The target is the C-terminal domain-containing protein of the chromosomal replication initiator DnaA type from Adlercreutzia equolifaciens, possibly just one domain of it.

Target sequence: MEFAERCDIADAIVGAVGERFGVRPEEMMDHQQEASMVSARQVAIYLCVEFAQLSPCEVGEQFDCDCLNVLHSVSAVELHLREDKEFAQTIGGLIGELRTEYGVPLRIVQ

Starting minibinder: PSPEERRRLRRRIAELKREQLPLFAEAGELREKIAEAAGRDPEAFAYYSARYADVREKIKKVRKEYLRAKYELAQ

Structure prediction before any mutation:
């Protein structure tokens, strides 16, 4: 998959997460203090790493954070998914929407 | 947005999208040069790190405007 196509998938993820969490997509470029905005940014980062086929450093450039903070965000979301069934349902629904409504090809992670 | 505003937004979105790809490519090249210089050439390391910071700042500015324009178009 070409890099430009991976960026298109990342853009779709940002839009969908922003809509689901009630956060404007451009605000995900900034560090946020409000918990809901922090969660939206972390979820967008997580989905870009897991489904857009971008490396942590590439995702960091998309969101203006360093590679290590990207990995931290992925871990935080993974922990939250395991501990909170309602959160997991929300993210699962979001993944389903991205796959079917926006035409985002979901990669099977090896 | 009005039909005229929507056409303006589409043009601006296309411009900003074209600006991003070369910036991402440059960032990737600079990451490689930084990795090559690390622990070997302190002057090159400092030079490429400063350029990388400049590219990162350009990416941030372009992406914020791009994502805002896409949001406005979707309203």
């Amino acid at each position: 998959m070409e890099f430009a196509e991976r960026c298109d998938i990342a853009d779709a993820i940002v839009g969908a997460v922003g809509e689901r969490f009630g956060v404007r997509p451009e605000e995900m470029m900034d560090h946020q203090q409000e918990a809901s905005m922090v969660s939206a940014r972390q979820v967008a980062i997580y989905l870009c790493v897991e489904f857009a086929q971008l490396s942590p450093c590439e995702v960091g450039e998309q969101f203006d954070c360093d590679c290590l903070n990207v990995l931290h965000s992925v871990s935080a979301v993974e922990l939250h998914l395991r501990e909170d069934k309602e959160f997991a349902q929300t993210i699962g629904g979001l993944i389903g929407e991205l796959r079917t409504e926006y035409g985002v090809p979901l990669r099977i992670v090896q | 947005p009005s039909p005229e505003e929507r056409r303006r937004l589409r043009r601006r979105i296309a411009e900003l999208k074209r600006e991003q790809l070369p910036l991402f490519a440059e960032a990737g090249e600079l990451r490689e040069k930084i990795a090559e210089a690390a622990g070997r050439d302190p002057e090159a390391f400092a030079y490429y790190s400063a350029r990388y910071a400049d590219v990162r700042e350009k990416i941030k500015k372009v992406r914020k405007e791009y994502l805002r324009a896409k949001y406005e178009l979707a309203q």

The site on the target is mostly helical and acidic, with D8, D11, E26, D30, E61 and D64 lying among the nonpolar F3, A4, V14, P25 and M29. The binder began with two helices laid across it. All structures and binding effects here were computed, and however reasonable they look, none was measured.

## Variant 1: F24T+R63N

F24T+R63N was far less likely to bind than the start, by the model. F24, on the binder's first helix, had rested against target F3, C7, E61 and Q62. R63, on the second, had formed a salt bridge with target D11 and hydrogen bonds with Q62. Both replacements are shorter, but no reliable pose emerged to show which mattered.

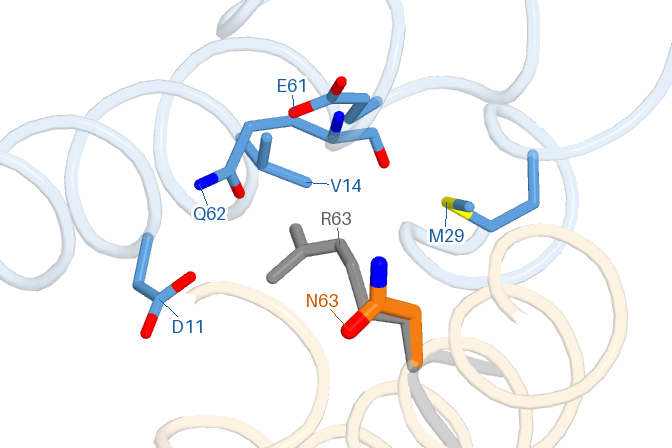
R63N overlaid on the earlier pose near target D11 and Q62, with the old side chain gray, the new orange and target residues blue. These views use one predicted model apiece and draw its polar contacts as dashes; the text follows the consensus of the predictions, so the two can differ.

## Variant 2: R63D

R63D alone made predicted binding far less likely. The binder could not be placed with confidence. Aspartate lacks arginine's reach toward target Q62 and would probably repel target D11.

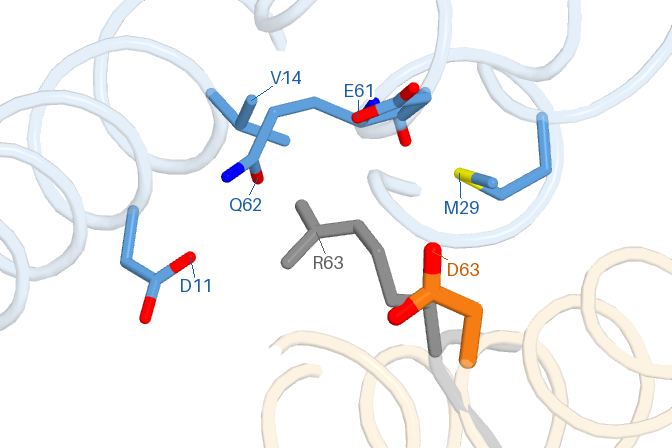
R63D superimposed on the earlier pose, near target D11, M29 and Q62.

## Variant 3: F24L+K70Y

The model rated F24L+K70Y much less likely to bind, and left its placement uncertain. Leucine removed the ring beside target F3, while K70 had only grazed target D11. That points toward position 24, though the pair cannot prove it.

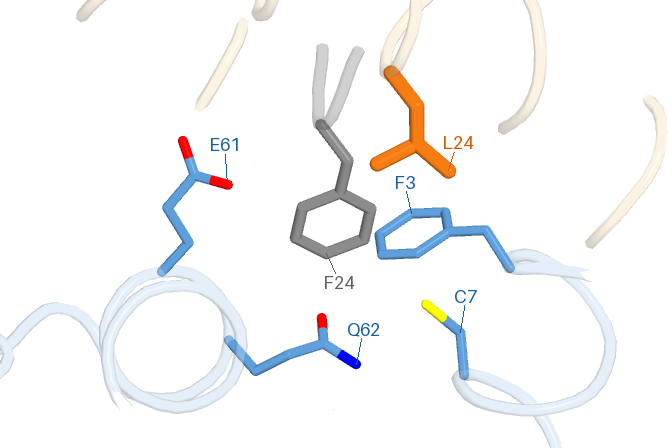
F24L among target F3, C7, E61 and Q62.

## Variant 4: Y71W

Y71W was more likely to bind, by the model, and became the baseline. Near the end of the second helix, tryptophan lay against target R24 and P25 just as tyrosine had. Its broader ring may cover the proline and the arginine's stem more fully.

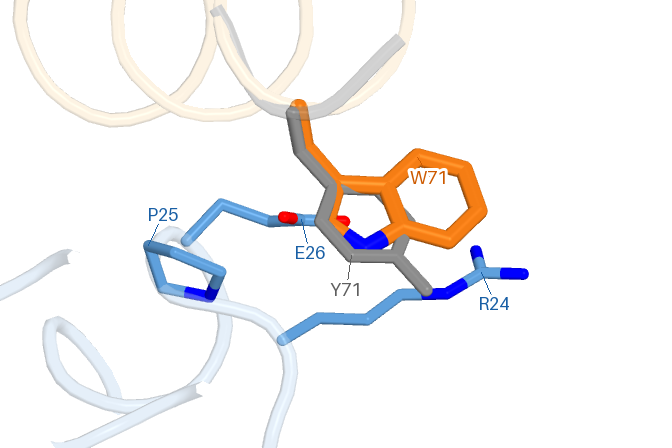
Y71W beside target R24, P25 and E26.

## Variant 5: K60H+Y66F

Adding K60H+Y66F raised the predicted likelihood of binding, and both were carried forward. K60 had formed salt bridges with target D30 and D64. Histidine instead hydrogen-bonded to D30 and nestled against M29 and D64. F66 gave up tyrosine's hydrogen bond to target D11 but stayed against it, and binder K64 gained packing with target D30. A closer fit may have outweighed the polar losses, though neither mutation was tested alone.

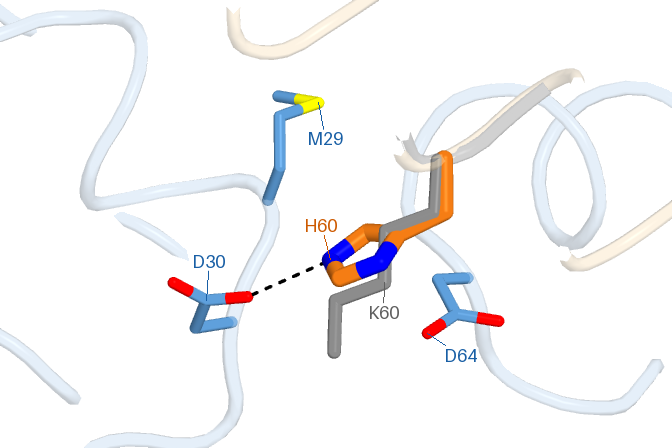
K60H with target M29, D30 and D64.

## Variant 6: Y52A+K64Y

With Y52A+K64Y, modelled binding became far less likely than for the new baseline. Alanine removed the ring and hydroxyl that had met target E61, and tyrosine removed the charge paired with target D30. Either loss could explain why no convincing complex formed.

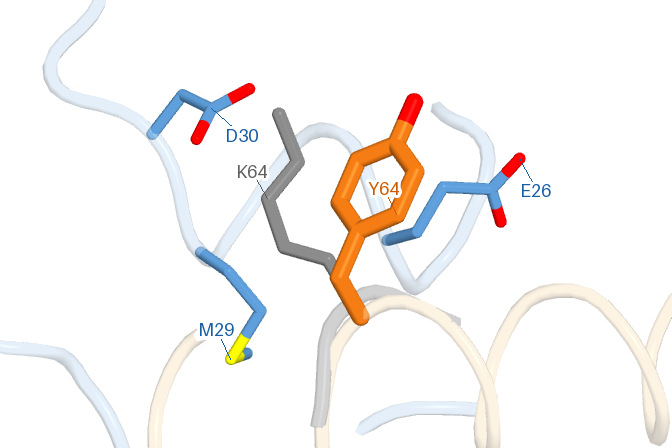
K64Y near target E26, M29 and D30.

## Variant 7: F66I

F66I was far less likely to bind, by the model. Isoleucine only brushed target D11, where the ring had packed. Binder R56, I59 and L67 gained contacts, but on the first helix F24 lost target C7 and E61, and A27 lost E61. The flat ring may help set how both helices sit.

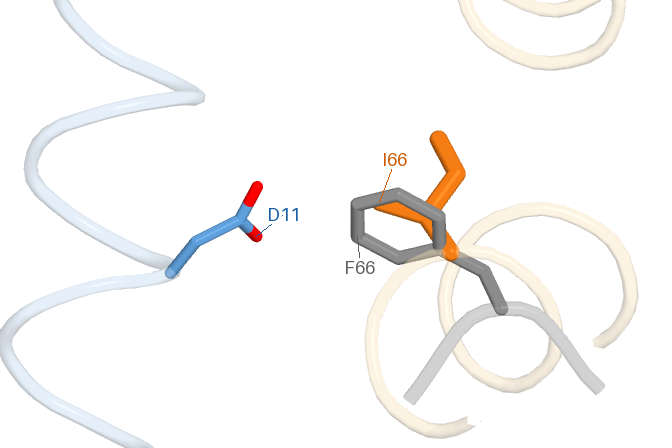
F66I next to target D11.

## Variant 8: R31V+F66N

The model judged R31V+F66N less likely to bind. On the first helix, R31 had lain against target C57 and formed a salt bridge with E61, which valine scarcely reached. Binder F24 and A27 also lost packing. Meanwhile, target D11 gained a hydrogen bond from binder N66 and a salt bridge from K70, perhaps a partial compensation.

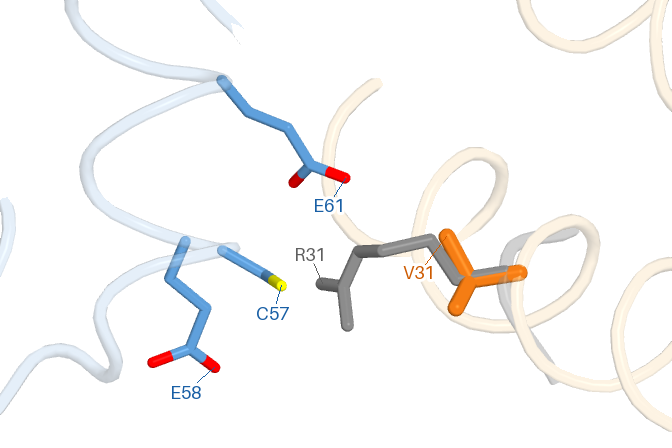
R31V near target C57, E58 and E61.

## Variant 9: R31Q+R63L

R31Q+R63L sharply lowered the computed chance of binding, leaving no trustworthy pose. Neutral side chains could not preserve the arginines' salt bridges to target E61 and D11, nor could leucine supply the hydrogen bonds to target Q62.

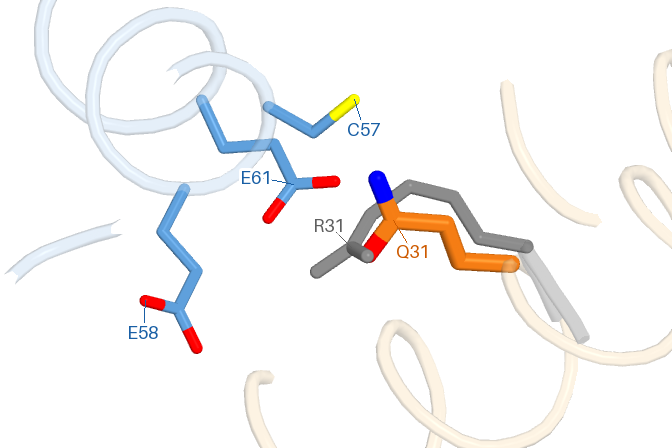
R31Q overlaid on the earlier pose, near target C57, E58 and E61.

## Variant 10: H60W+L67V

H60W+L67V came out far less likely to bind in the model, with no dependable placement. L67 had been seated among target V14, P25, E26 and M29, which the shorter valine may not span. Tryptophan could also have crowded histidine's spot by target D30 and D64.

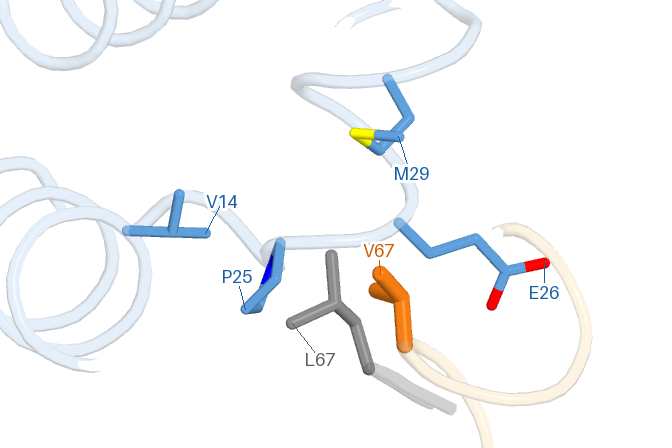
L67V with target V14, P25, E26 and M29.

## Variant 11: F24L

On its own, F24L made binding much less likely, by the model. Leucine kept target F3 and Q62 but lost C7 and E61. Being hydrophobic was apparently not enough, as this patch seems to need the breadth of a ring.

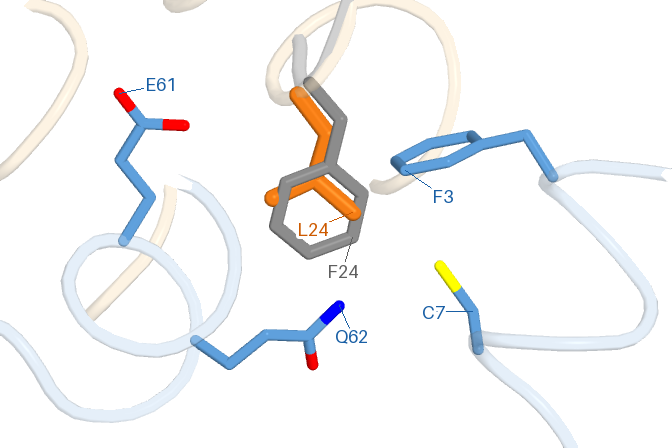
F24L beside target F3, C7, E61 and Q62.

## Variant 12: K17F+R63K

Predicted binding was far less likely with K17F+R63K. On the first helix, F17 traded lysine's salt bridges to target D8 and D11 for contact with A4. K63 kept the bridge to target D11 but not the hydrogen bonds to Q62, and binder L21 and F24 lost packing. Charge alone may not replace arginine, although K17F clouds that reading.

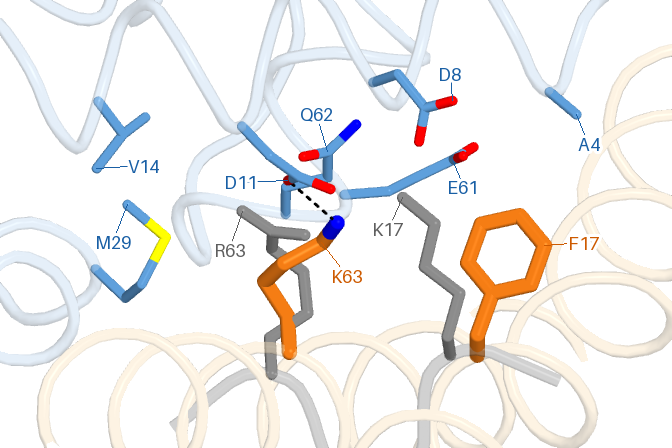
K17F and R63K near target A4, D8, D11 and Q62.

## Variant 13: K17R+R63H

K17R+R63H left the binder much less likely to bind, by the model, and its position unresolved. Position 17 stayed positive, so suspicion falls on histidine, probably too short and too weakly charged to link target D11 and Q62. The two effects were not separated.

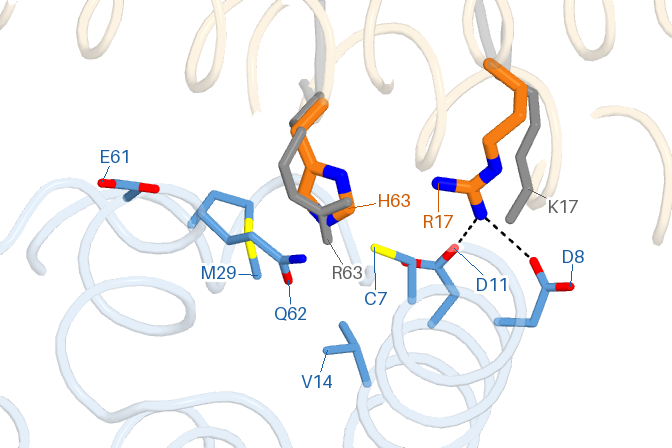
K17R and R63H near target D8, D11 and Q62.

## Variant 14: R31W

The model made R31W far less likely to bind. Tryptophan found no lasting contact where arginine had engaged target C57 and E61, and binder A27 and R56 also lost their packing against E61. Gains at binder H60 and R63 did not offset this, suggesting that bulk cannot replace a flexible, charged arm.

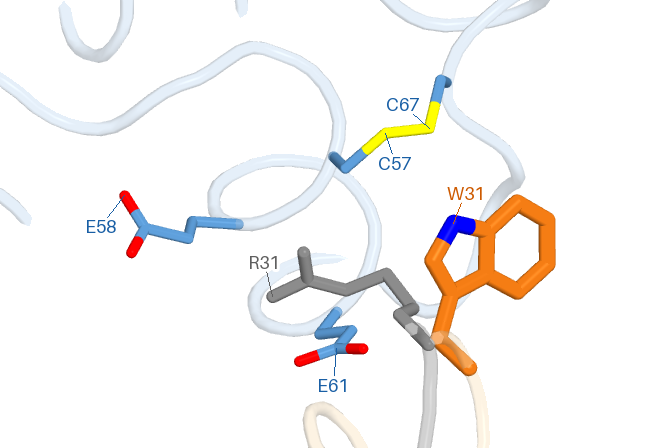
R31W with target C57, E58, E61 and C67.

## Variant 15: L21P+R68I

For L21P+R68I, the predicted likelihood of binding fell steeply. Proline lost leucine's hold on target F3 and A4 and may have distorted the first helix, where F24 slipped from target C7. I68 still touched target E26 but lost the salt bridge, while also removing a like charge near target R24.

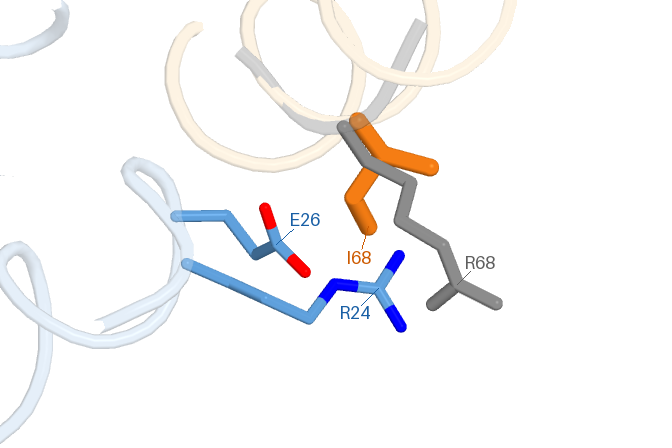
R68I near target R24 and E26.

## Variant 16: D54A+E57K

D54A+E57K was more likely to bind, by the model, and joined the baseline. Neither second-helix position held a steady target contact before or after, so contacts do not explain the gain. A more positive binder may suit this acidic site, and alanine may steady the helix.

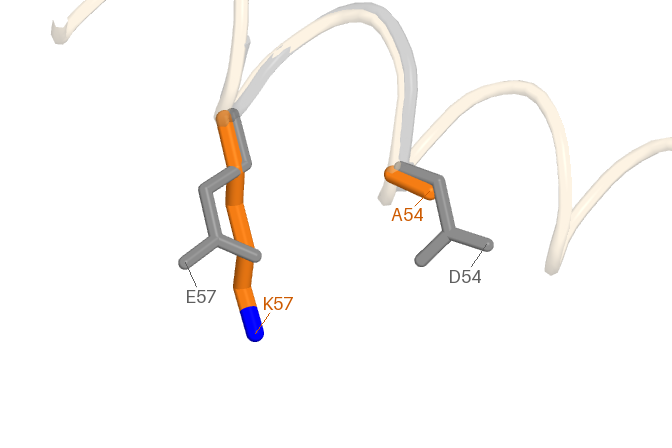
D54A and E57K, with no target residue close enough to draw.

## Variant 17: F24E+F66Y

F24E+F66Y made modelled binding far less likely. Glutamate hardly reached target F3 and brought negative charge to a position that had faced target E61. Binder L21 lost target F3 and A4, and binder K17 lost its bridge to D11. Y66 stayed against target D11, making F24E the likelier cause.

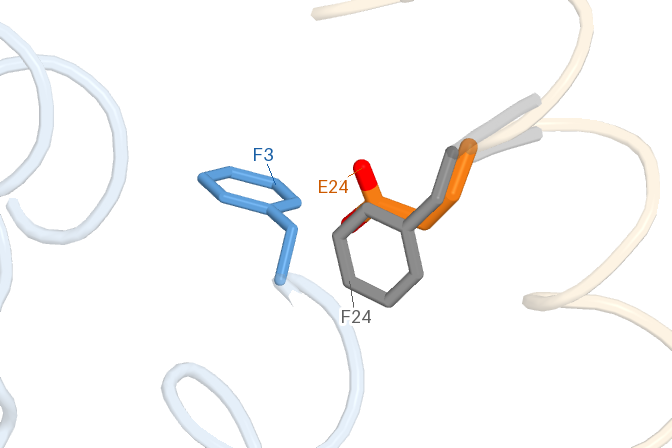
F24E near target F3, with the old binder overlaid on the new pose.

## The final design and what the target favors

The best design carried D54A+E57K+K60H+Y66F+Y71W. By the model, it was far more likely to bind than the start, with a confidently predicted interface.

Final sequence: PSPEERRRLRRRIAELKREQLPLFAEAGELREKIAEAAGRDPEAFAYYSARYAAVRKKIHKVRKEFLRAKWELAQ

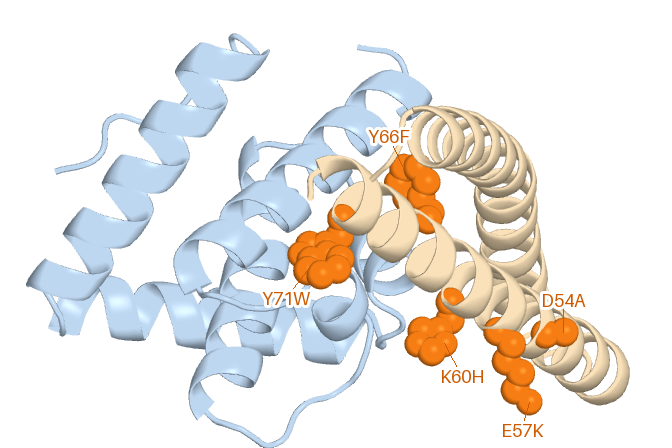
The final complex, with the target pale blue, the binder pale orange and side chains changed from the start as orange spheres.

The predictions favor a binder that combines positive charge with aromatic packing. The clearest preferences are phenylalanine at 24 against target F3 and C7, arginine at 31 for target E61, arginine at 63 for target D11 and Q62, a ring at 66 over target D11, and tryptophan at 71 on target R24 and P25.

Paired mutations give more tentative support to binder L21 and L67 on the nonpolar patches, to K17, Y52, H60 and K64 facing target acids, and to shedding negative charge at 54 and 57. The predictions argue against acids at 24 or 63, aliphatic replacements for the rings at 24 and 66, neutral residues at 31, and probably proline within the first helix.